# Minibinder variants against a lipoyl-binding domain-containing protein

The target is a lipoyl-binding domain-containing protein from Chloroflexota.

Target sequence: MKTTFDTQTIELNPSDDGYIAVVNGKTVTVQVIRAANGRMDLLIDGQRVTAHVSSDVAKRWVTLNGQTLMLTKTSGAKKGVRHDHAGGLIAPMPGQIRSVSVSVGEAVKKGQTLLTMEAMKMEIRIQALKDGVVKSVSVTQGQTVEREQILVEVE

Starting binder: DDDFYKKQKESFMKVFRKELDIDDEELEEAYDDFFENMEDFEKQMKEEGKEESGFEFAIMYIVGMFVFMMWFAEDNQ

Here is the predicted structure of the unmutated complex.
């Protein structure tokens, strides 16, 4: 039987290790294990699911189980502020640093994991956006960070 | 909008308000935007003849939600 989105309810509630989603009265357990650039790994009702995420400036494509969801954001005028973060990586949300894998002066490659943090009950890998040299490391393992806090600078 | 949409939006906001540390107005806009994307996705699936969508749609919804909200958080820096 096919259910339409207009008649579906999806409720999300936190749990110890993740979330519980209620979909049309049925409970689905959700644990997001890891989020890295281009990949998200989950356990859904105990089954491993891997989603691949491709991106450009205006779009994200989420592919799993042979299906691709294209996400766009409604164009609202940003207040004319450009977000140029070349060289600097900041925390996208509050969380806690789980590990730091680099030191000042170390050469890194695009996609290399620089540190990991825990946020939204998942491990988020913070990866280099370009090849370069680590200019600064502003956080340590175990540190609580806030949104927009500078973590690492490369170049 | 019906009562189900509002209840689902409130549930979403309760979770992500705390997780992302953003105000309610921005979070409401984020949810409305995400919901529109899922409506478009469902329409696309129907047009492509992929009408069996129960569990698979729910999985995509959940995954898409986390991807979208991480993207939203990154852009609001």
């Amino acid at each position: 039987m096919k259910t339409t989105f207009d008649t579906q309810t999806i409720e999300l509630n936190p749990s110890d290790d993740g979330y519980i989603a209620v979909v049309n009265g049925k409970t689905v357990t959700v644990q997001v294990i890891r989020a890295a650039n281009g990949r998200m790994d989950l356990l859904i009702d105990g089954q491993r699911v891997t989603a691949h995420v491709s991106s450009d400036v205006a779009k994200r494509w989420v592919t799993l189980n042979g299906q691709t969801l294209m996400l766009t954001k409604t164009s609202g005028a940003k207040k004319g502020v450009r977000h140029d973060h070349a060289g600097g990586l900041i925390a996208p949300m509050p969380g806690q640093i789980r590990s730091v894998s680099v030191s000042v002066g170390e050469a890194v490659k695009k996609g290399q994991t620089l540190l990991t943090m825990e946020a939204m009950k998942m491990e988020i890998r913070i990866q280099a956006l370009k090849d370069g040299v680590v200019k600064s490391v502003s956080v340590t393992q175990g540190q609580t960070v806030e949104r927009e806090q500078i973590l690492v600078e490369v170049e | 909008d019906d009562d189900f949409y509002k209840k689902q939006k409130e549930s979403f906001m309760k979770v992500f308000r705390k997780e992302l540390d953003i105000d309610d107005e921005e979070l409401e806009e984020a949810y409305d935007d995400f919901f529109e994307n899922m409506e478009d996705f469902e329409k696309q699936m129907k047009e492509e003849g992929k009408e069996e969508s129960g569990f698979e749609f729910a999985i995509m919804y959940i995954v898409g939600m986390f991807v979208f909200m991480m993207w939203f958080a990154e852009d609001n820096q």

All structures and effects on binding here are a model's predictions, presumably reasonable but not measured.

## Helix 1 and the adjoining loop

Variant 1, Q8L+I22M+D23S, likely forms a complex about as tight as the starting design's. Leucine cannot make binder Q8's side-chain hydrogen bond to the backbone of target I10, and loop position 22 leaves target R147. Position 23 has no lasting contact either way. A new salt bridge from binder K7 to target E11 may offset the losses. The starting design remains the best design so far.

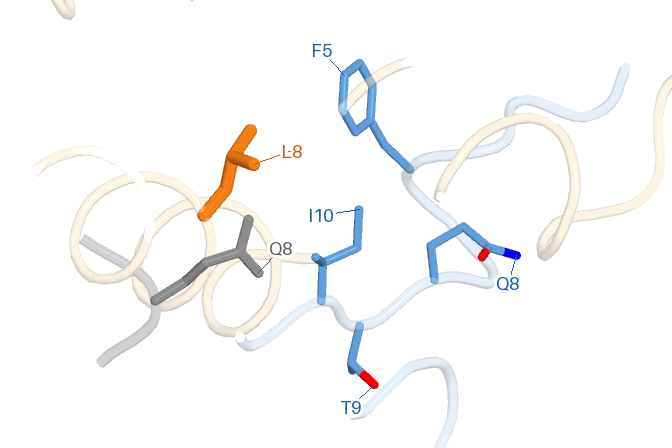
Q8L beside target F5, T9 and I10, with the old side chain gray, the new one orange and target residues blue. Each close-up shows one of several predicted models, with close polar atoms joined by dashes; some don't hold up in repeat predictions, and the text doesn't count them.

Following F16Y+L20T+F35Y in variant 2, predicted binding is essentially unaltered. Binder positions 16 and 20 both lose target M120, although T20 still meets target M93. Y35 rests against target F5 as the phenylalanine did. Binder K14 and K18 pick up target P14, perhaps compensating for the lost hydrophobic contact.

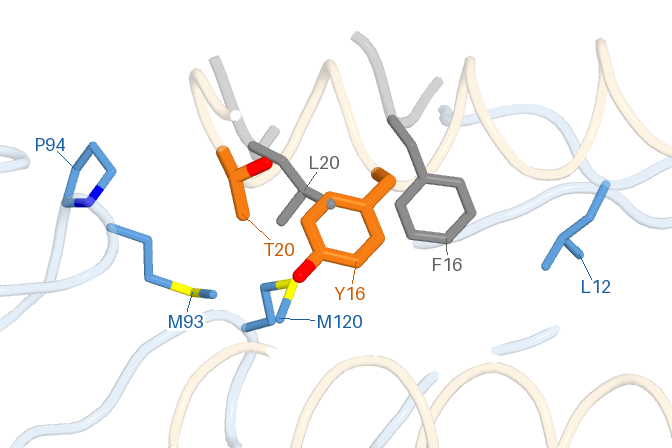
L20T and F16Y with target L12, M93, P94 and M120.

## Helix 2 and the interface edges

Compared with the best design so far, variant 3, Q8L+E42R+K50S, shows a loss of predicted affinity. Binder E42 accepted a hydrogen bond from the backbone of target F5, whereas arginine only lies against that residue. L8 again lacks the bond to target I10, and S50 drops a faint contact with target Q67. The binder also shifts, so the loss cannot be assigned to one mutation.

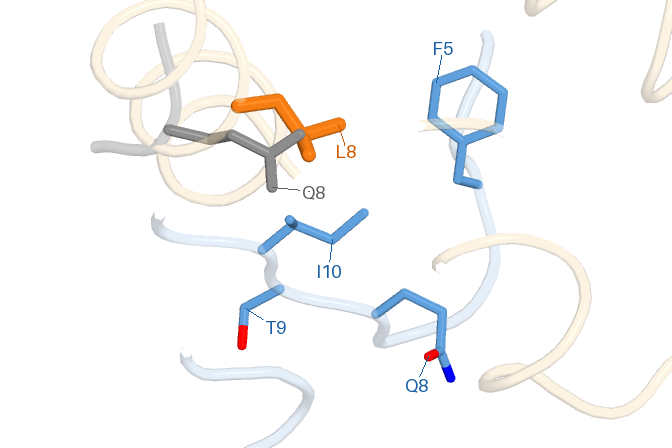
Q8L near target F5, Q8, T9 and I10.

Variant 4, L20I+E74D+N76E+Q77M, is set against the best design so far, and its modelled binding is inferior. The binder moves, and none of the mutated residues holds on to the target. Position 20 leaves target M93 and M120, position 76 loses its backbone hydrogen bond to target R147, and position 77 leaves target I90, P92 and E148. E74 had only grazed the surface. Releasing the loop and C-terminus together may be the cause.

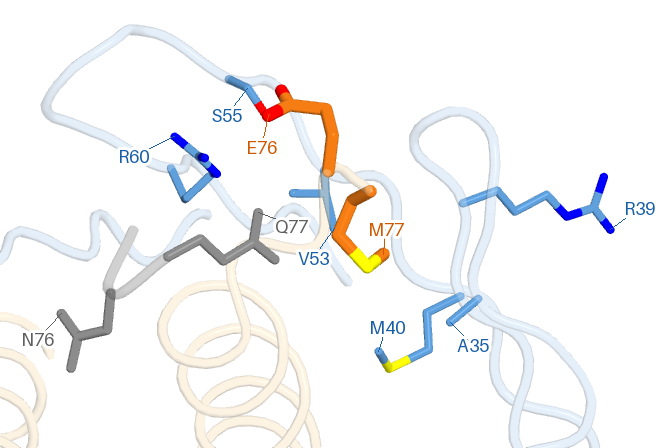
Q77M and N76E, with the old binder overlaid on the new pose, near target R39, M40, V53 and R60.

Under D33E+K46E+K50S, variant 5, predicted binding is preserved. Binder E33 keeps the aspartate's hydrogen bonds to target T74 and adds target S75, so this polar loop seems to accept either length of acid. The replaced lysines only brushed target K2 and Q67. The starting design still stands.

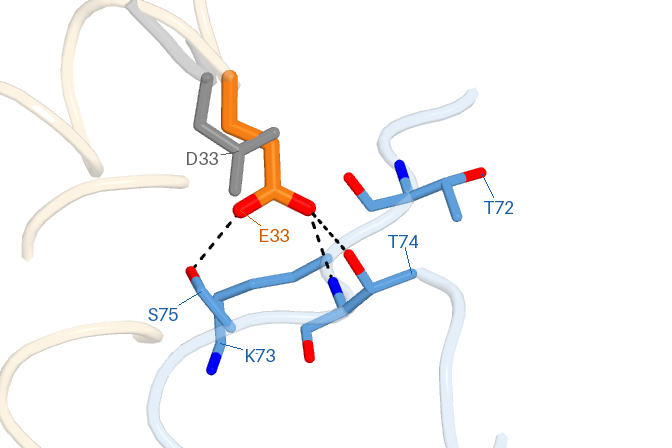
D33E beside target T72, K73, T74 and S75.

## Helix 3 and the surrounding contacts

Variant 6, V15W+E19Q+D33H+W71S, likely forms a far looser complex than the best design so far. The model cannot place the binder reliably, so only the old contacts offer clues. Binder W71 lay among target A58, K59, R60, L71, T72 and K73, a surface serine is too small to cover. V15 sat against target L12 and Y19, where tryptophan may not fit. The acids that hydrogen-bonded to target Y19 and T74 are replaced too.

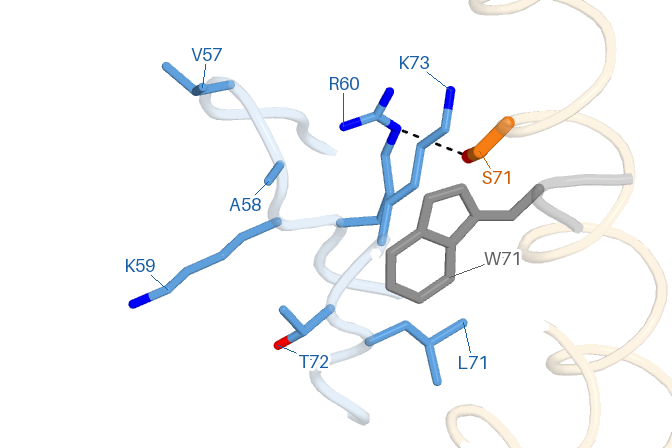
W71S with target A58, K59, R60, L71, T72 and K73.

Following Q8D+S11A+F57M+W71M in variant 7, predicted binding is sharply reduced. Binder M71 retains target A58, K59 and R60 but misses L71, T72 and K73, suggesting that a flexible chain cannot replace the broad indole ring. M57 loses the aromatic contact with target F5, and A11 has no hydroxyl for the backbone of target L12. D8 keeps the hydrogen bond to target I10. Several losses could contribute.

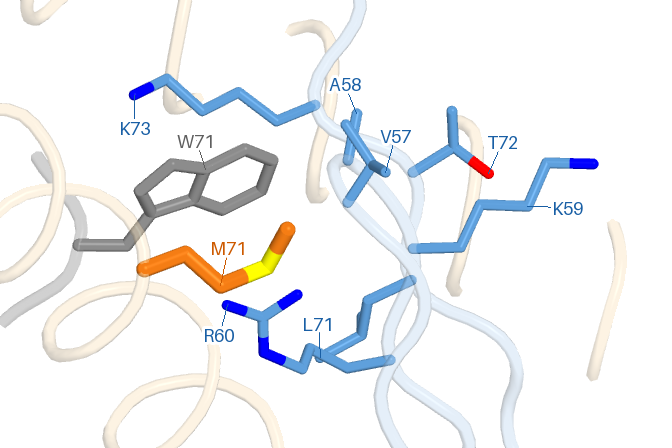
W71M among target A58, K59, R60, L71, T72 and K73.

Compared with the best design so far, variant 8, V15G+I22D+D33Q+N37W, shows a large loss of predicted affinity. No dependable placement emerges. Glycine removes the binder side chain that met target L12 and Y19, and may destabilize helix 1. Tryptophan puts bulk where binder N37 bonded to the backbone of target T72. The residues facing target R147 and T74 also change, leaving the cause unresolved.

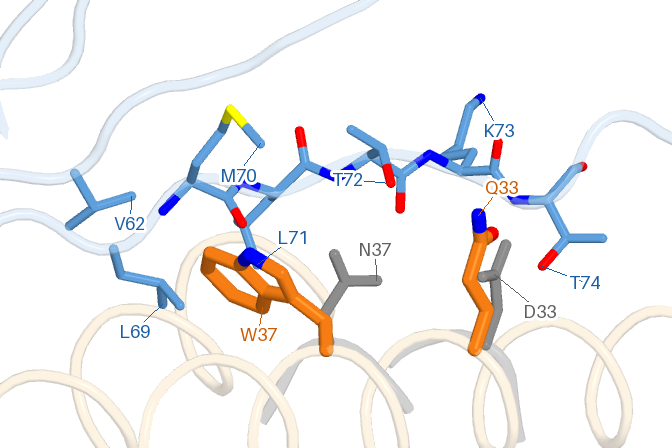
D33Q and N37W, overlaid on the earlier design's pose, near target L71, T72, K73 and T74.

Variant 9, E42R+E52M+A58G+F66L, is set against the best design so far, and its modelled binding is superior. Binder E52 had no lasting contact, whereas methionine reaches target F5 and Q67. The other mutations give up contacts: L66 keeps target Y19 but leaves V32, M40 and M122, G58 only skims target V23, and R42 lacks the bond to target F5. New nonpolar contact or an easier fit for helix 3 could explain the gain, but neither is isolated. All four mutations are carried forward in the new best design so far.

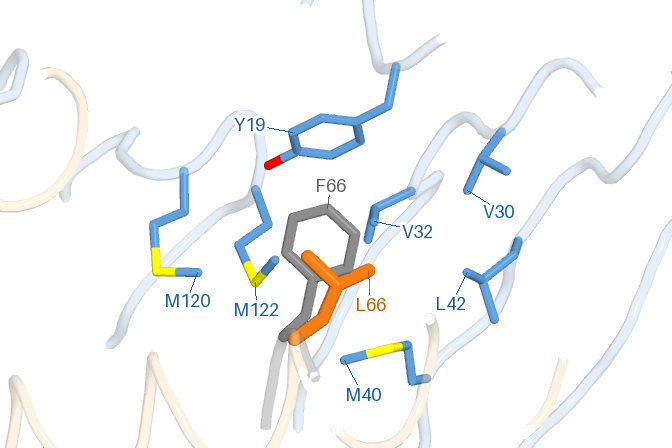
F66L among target Y19, V32, M40 and M122.

Under E26D+M60L+Q77K, variant 10, predicted binding is preserved. Binder D26 forms a salt bridge with target K79, and K77 settles against target I90 and P92. L60 keeps the hydrophobic contacts with target L64 and L69 but loses Q67. With no clear net benefit, variant 9 is retained.

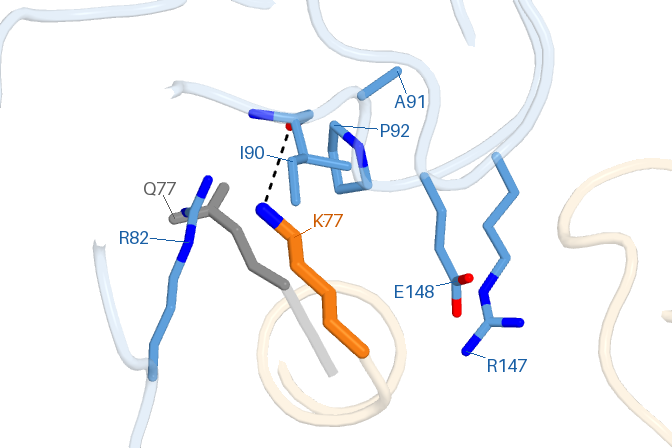
Q77K, with the old binder overlaid on the new pose, near target I90, P92, R147 and E148.

Variant 11, F55H+F57Y+F68R+W71R, likely forms a far looser complex than the best design so far. Binder F68 and W71 both lay against target L71 and K73, while the arginines hardly engage the target. Positive charge probably suits a patch lined by target K59, R60 and K73 poorly. H55 also loosens contact with target V28, although Y57 keeps target F5 and adds Q8 and I10.

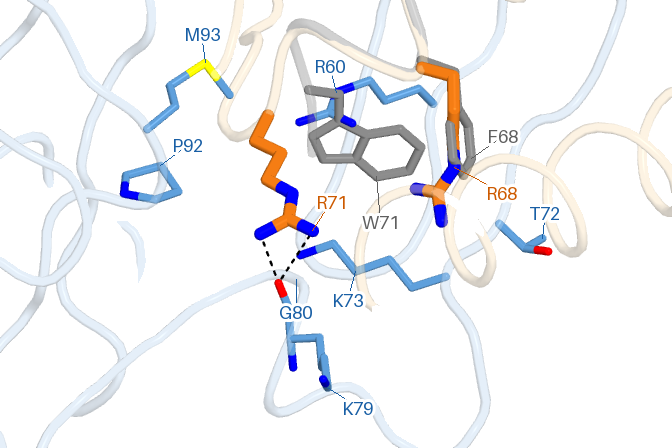
W71R and F68R, with the old binder overlaid on the new pose, near target R60, K73, P92 and M93.

Following Q8L+L66Y+A73W in variant 12, predicted binding is reduced. Binder Y66 trades target Y19 for V32 and M40, bringing a larger ring and a hydroxyl into mostly nonpolar surroundings. W73 finds no lasting partner, and L8 lacks the bond to target I10. Since Q8L was tolerated in variant 1, the added bulk is the likelier cause.

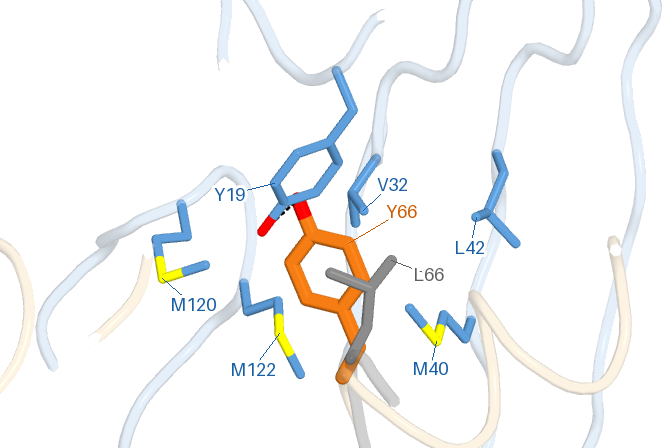
L66Y among target Y19, V32, M40 and M122.

Compared with the best design so far, variant 13, K18R+I22M+M70Q, shows a gain in predicted affinity. Binder K18 had no lasting contact, but arginine lies against target P14 and hydrogen-bonds to the backbone of S15. Q70 keeps target M122 and exchanges contact with I124 for a hydrogen bond to the backbone of E123. M22 leaves target R147, as in variant 1. The new backbone bonds plausibly account for the gain, though their shares are unknown. All three mutations join the best design so far.

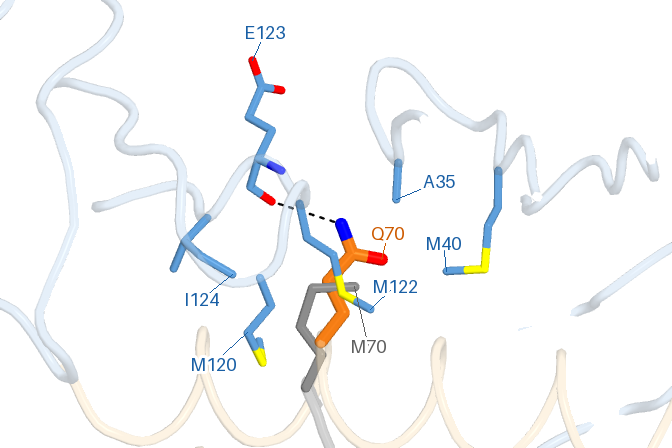
M70Q beside target M122, E123 and I124.

## Around the hydrophobic core

Variant 14, D33E+I59V+F72I, is set against the best design so far, and its modelled binding is indistinguishable. Binder E33 still hydrogen-bonds to target T74 but loses K73 and S75. V59 keeps target I44, and I72 keeps target K73 while leaving S75 and G76. Somewhat smaller hydrophobic side chains appear sufficient at these two positions.

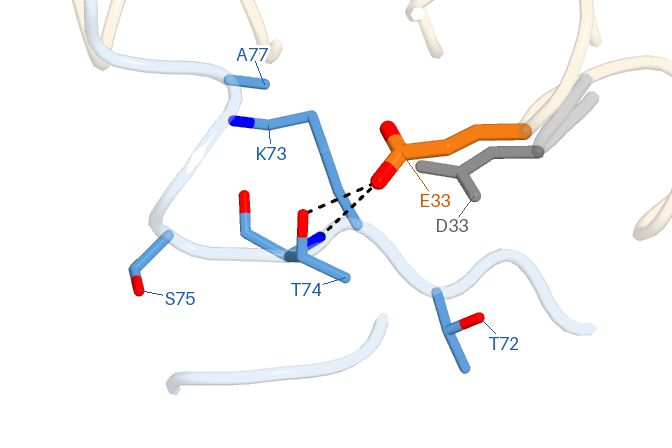
D33E near target K73, T74 and S75.

Under S11F+R42Q+M69I+Q70Y, variant 15, predicted binding is severely impaired. Binder F11 cannot hydrogen-bond to the backbone of target L12. Y70 turns toward target A35, giving up M122 and the bond to E123, and I69 loses target M120. Q42 gains hydrogen bonds to the backbone of target T3 and F5, apparently too little to compensate. Methionine also lacked the E123 bond, so its absence alone is unlikely to explain so large a drop.

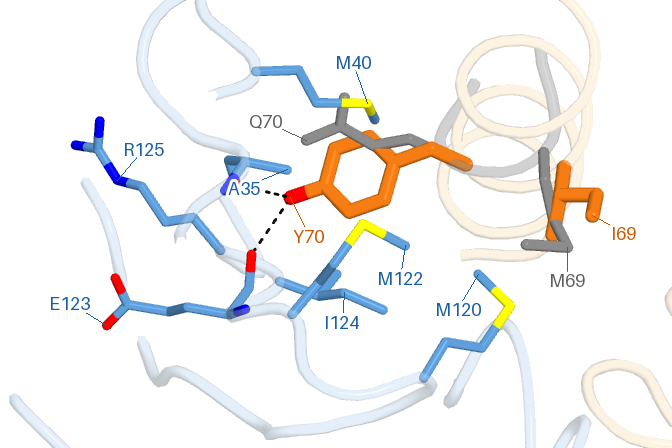
Q70Y and M69I with target A35, M120, M122 and E123.

Variant 16, Y5K+Q8L+D33E+F35Y, likely forms a complex no different in strength from that of the best design so far. Binder K5 leaves target K2, Y35 leaves the stretch from target K2 to F5, and L8 again lacks its hydrogen bond. E33 reproduces the aspartate's bonds to target T74 and S75. These binder contacts with the target's N-terminus seem to contribute little.

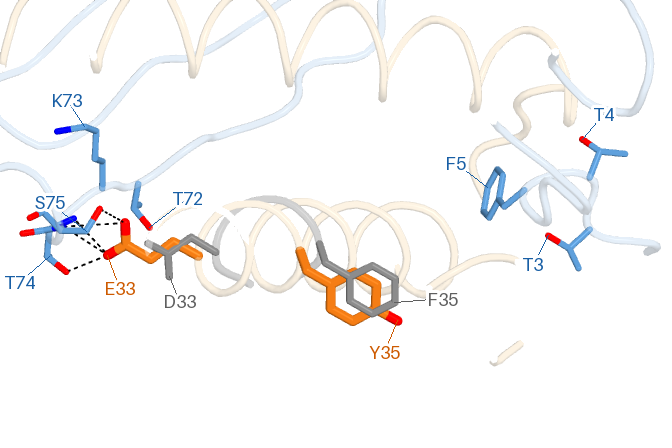
D33E and F35Y with target T3, T4, F5, K73, T74 and S75.

Following E36S+E56M+M69L in variant 17, predicted binding is essentially unaltered. Binder position 36 stays out of contact, and M56 gains target N65 without evident benefit. L69 maintains the contact with target M120 that isoleucine lost in variant 15, perhaps because leucine branches farther from the backbone and better mimics methionine.

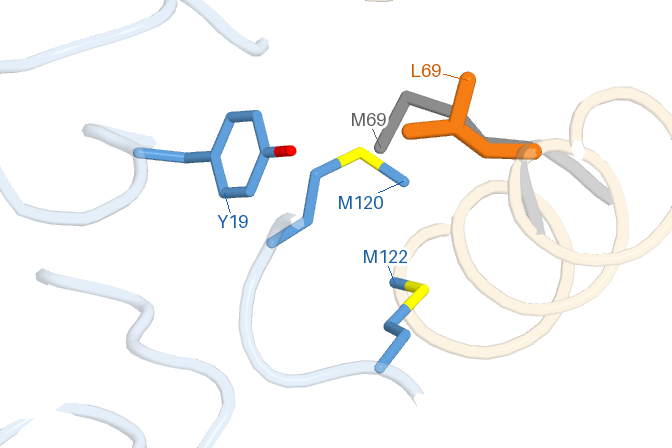
M69L beside target Y19, M120 and M122.

Compared with the best design so far, variant 18, E19F+D32R+F35A+Q77L, shows no appreciable change in predicted affinity. Binder R32 loses the salt bridge to target K2, A35 leaves the target's N-terminus, and L77 gives up hydrogen bonds with target I90 and Q127. F19 lies against target Y19 and M120, and its backbone bonds to target R147. Either this gain balances the losses, or those peripheral contacts matter little.

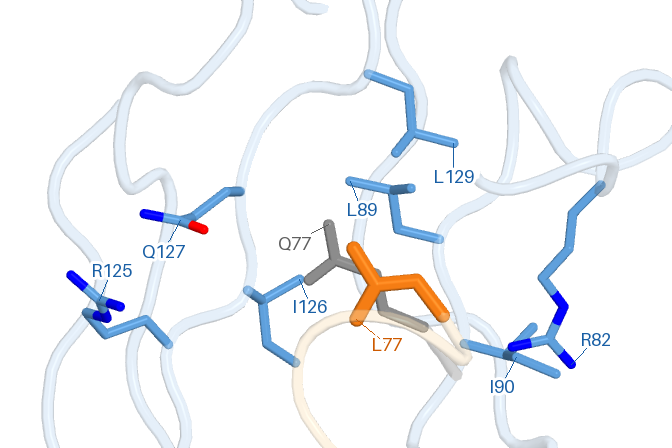
Q77L near target R82, I90, I126 and Q127.

## What the target wants from a binder

The best design overall is variant 13, which carries K18R+I22M+E42R+E52M+A58G+F66L+M70Q relative to the start and has a confidently predicted interface.

Final binder: DDDFYKKQKESFMKVFRRELDMDDEELEEAYDDFFENMEDFRKQMKEEGKEMSGFEFGIMYIVGMLVFMQWFAEDNQ

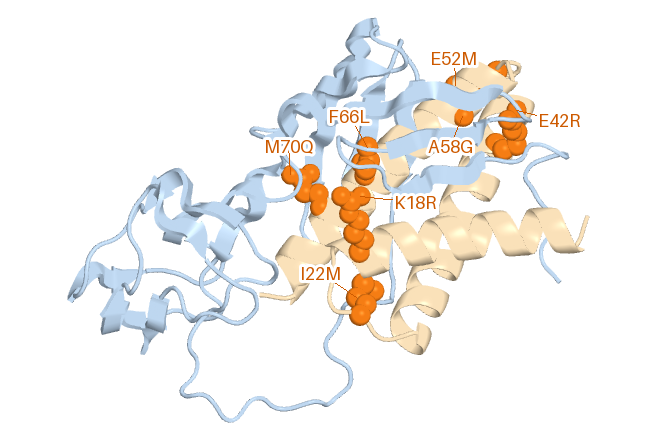
The final complex, with the target pale blue, the binder pale orange and side chains that differ from the start as orange spheres.

The predictions favor a hydrophobic helix 3 lying across the target's strands. Binder W71 spans target A58 to R60 and L71 to K73, with F68 alongside. Every variant replacing this tryptophan fares far worse, though always with other mutations. Binder F57 and Y61 supply aromatic rings for target F5 and I10, while I59, M60, I62, V63 and V67 provide aliphatic contact. Leucine at binder position 66 suits target Y19, M40 and M122, and methionine or leucine at 69 suits target M120.

Around this core, the predictions favor side chains that hydrogen-bond to exposed target backbone: binder S11 to target L12, R18 to target S15, N37 to target T72 and Q70 to target E123. Binder position 33 takes either acid beside target T74, and position 15 appears to prefer a compact hydrophobic residue against target L12 and Y19. Binder positions 8, 22, 35 and 77 are more forgiving.

Changes to avoid, judging from combined mutations, are smaller or positively charged replacements at binder positions 68 and 71, glycine or tryptophan at 15, large aromatic residues at 11, 37 and 70, and tyrosine at 66. Extra contacts at the rim do not reliably improve predicted binding.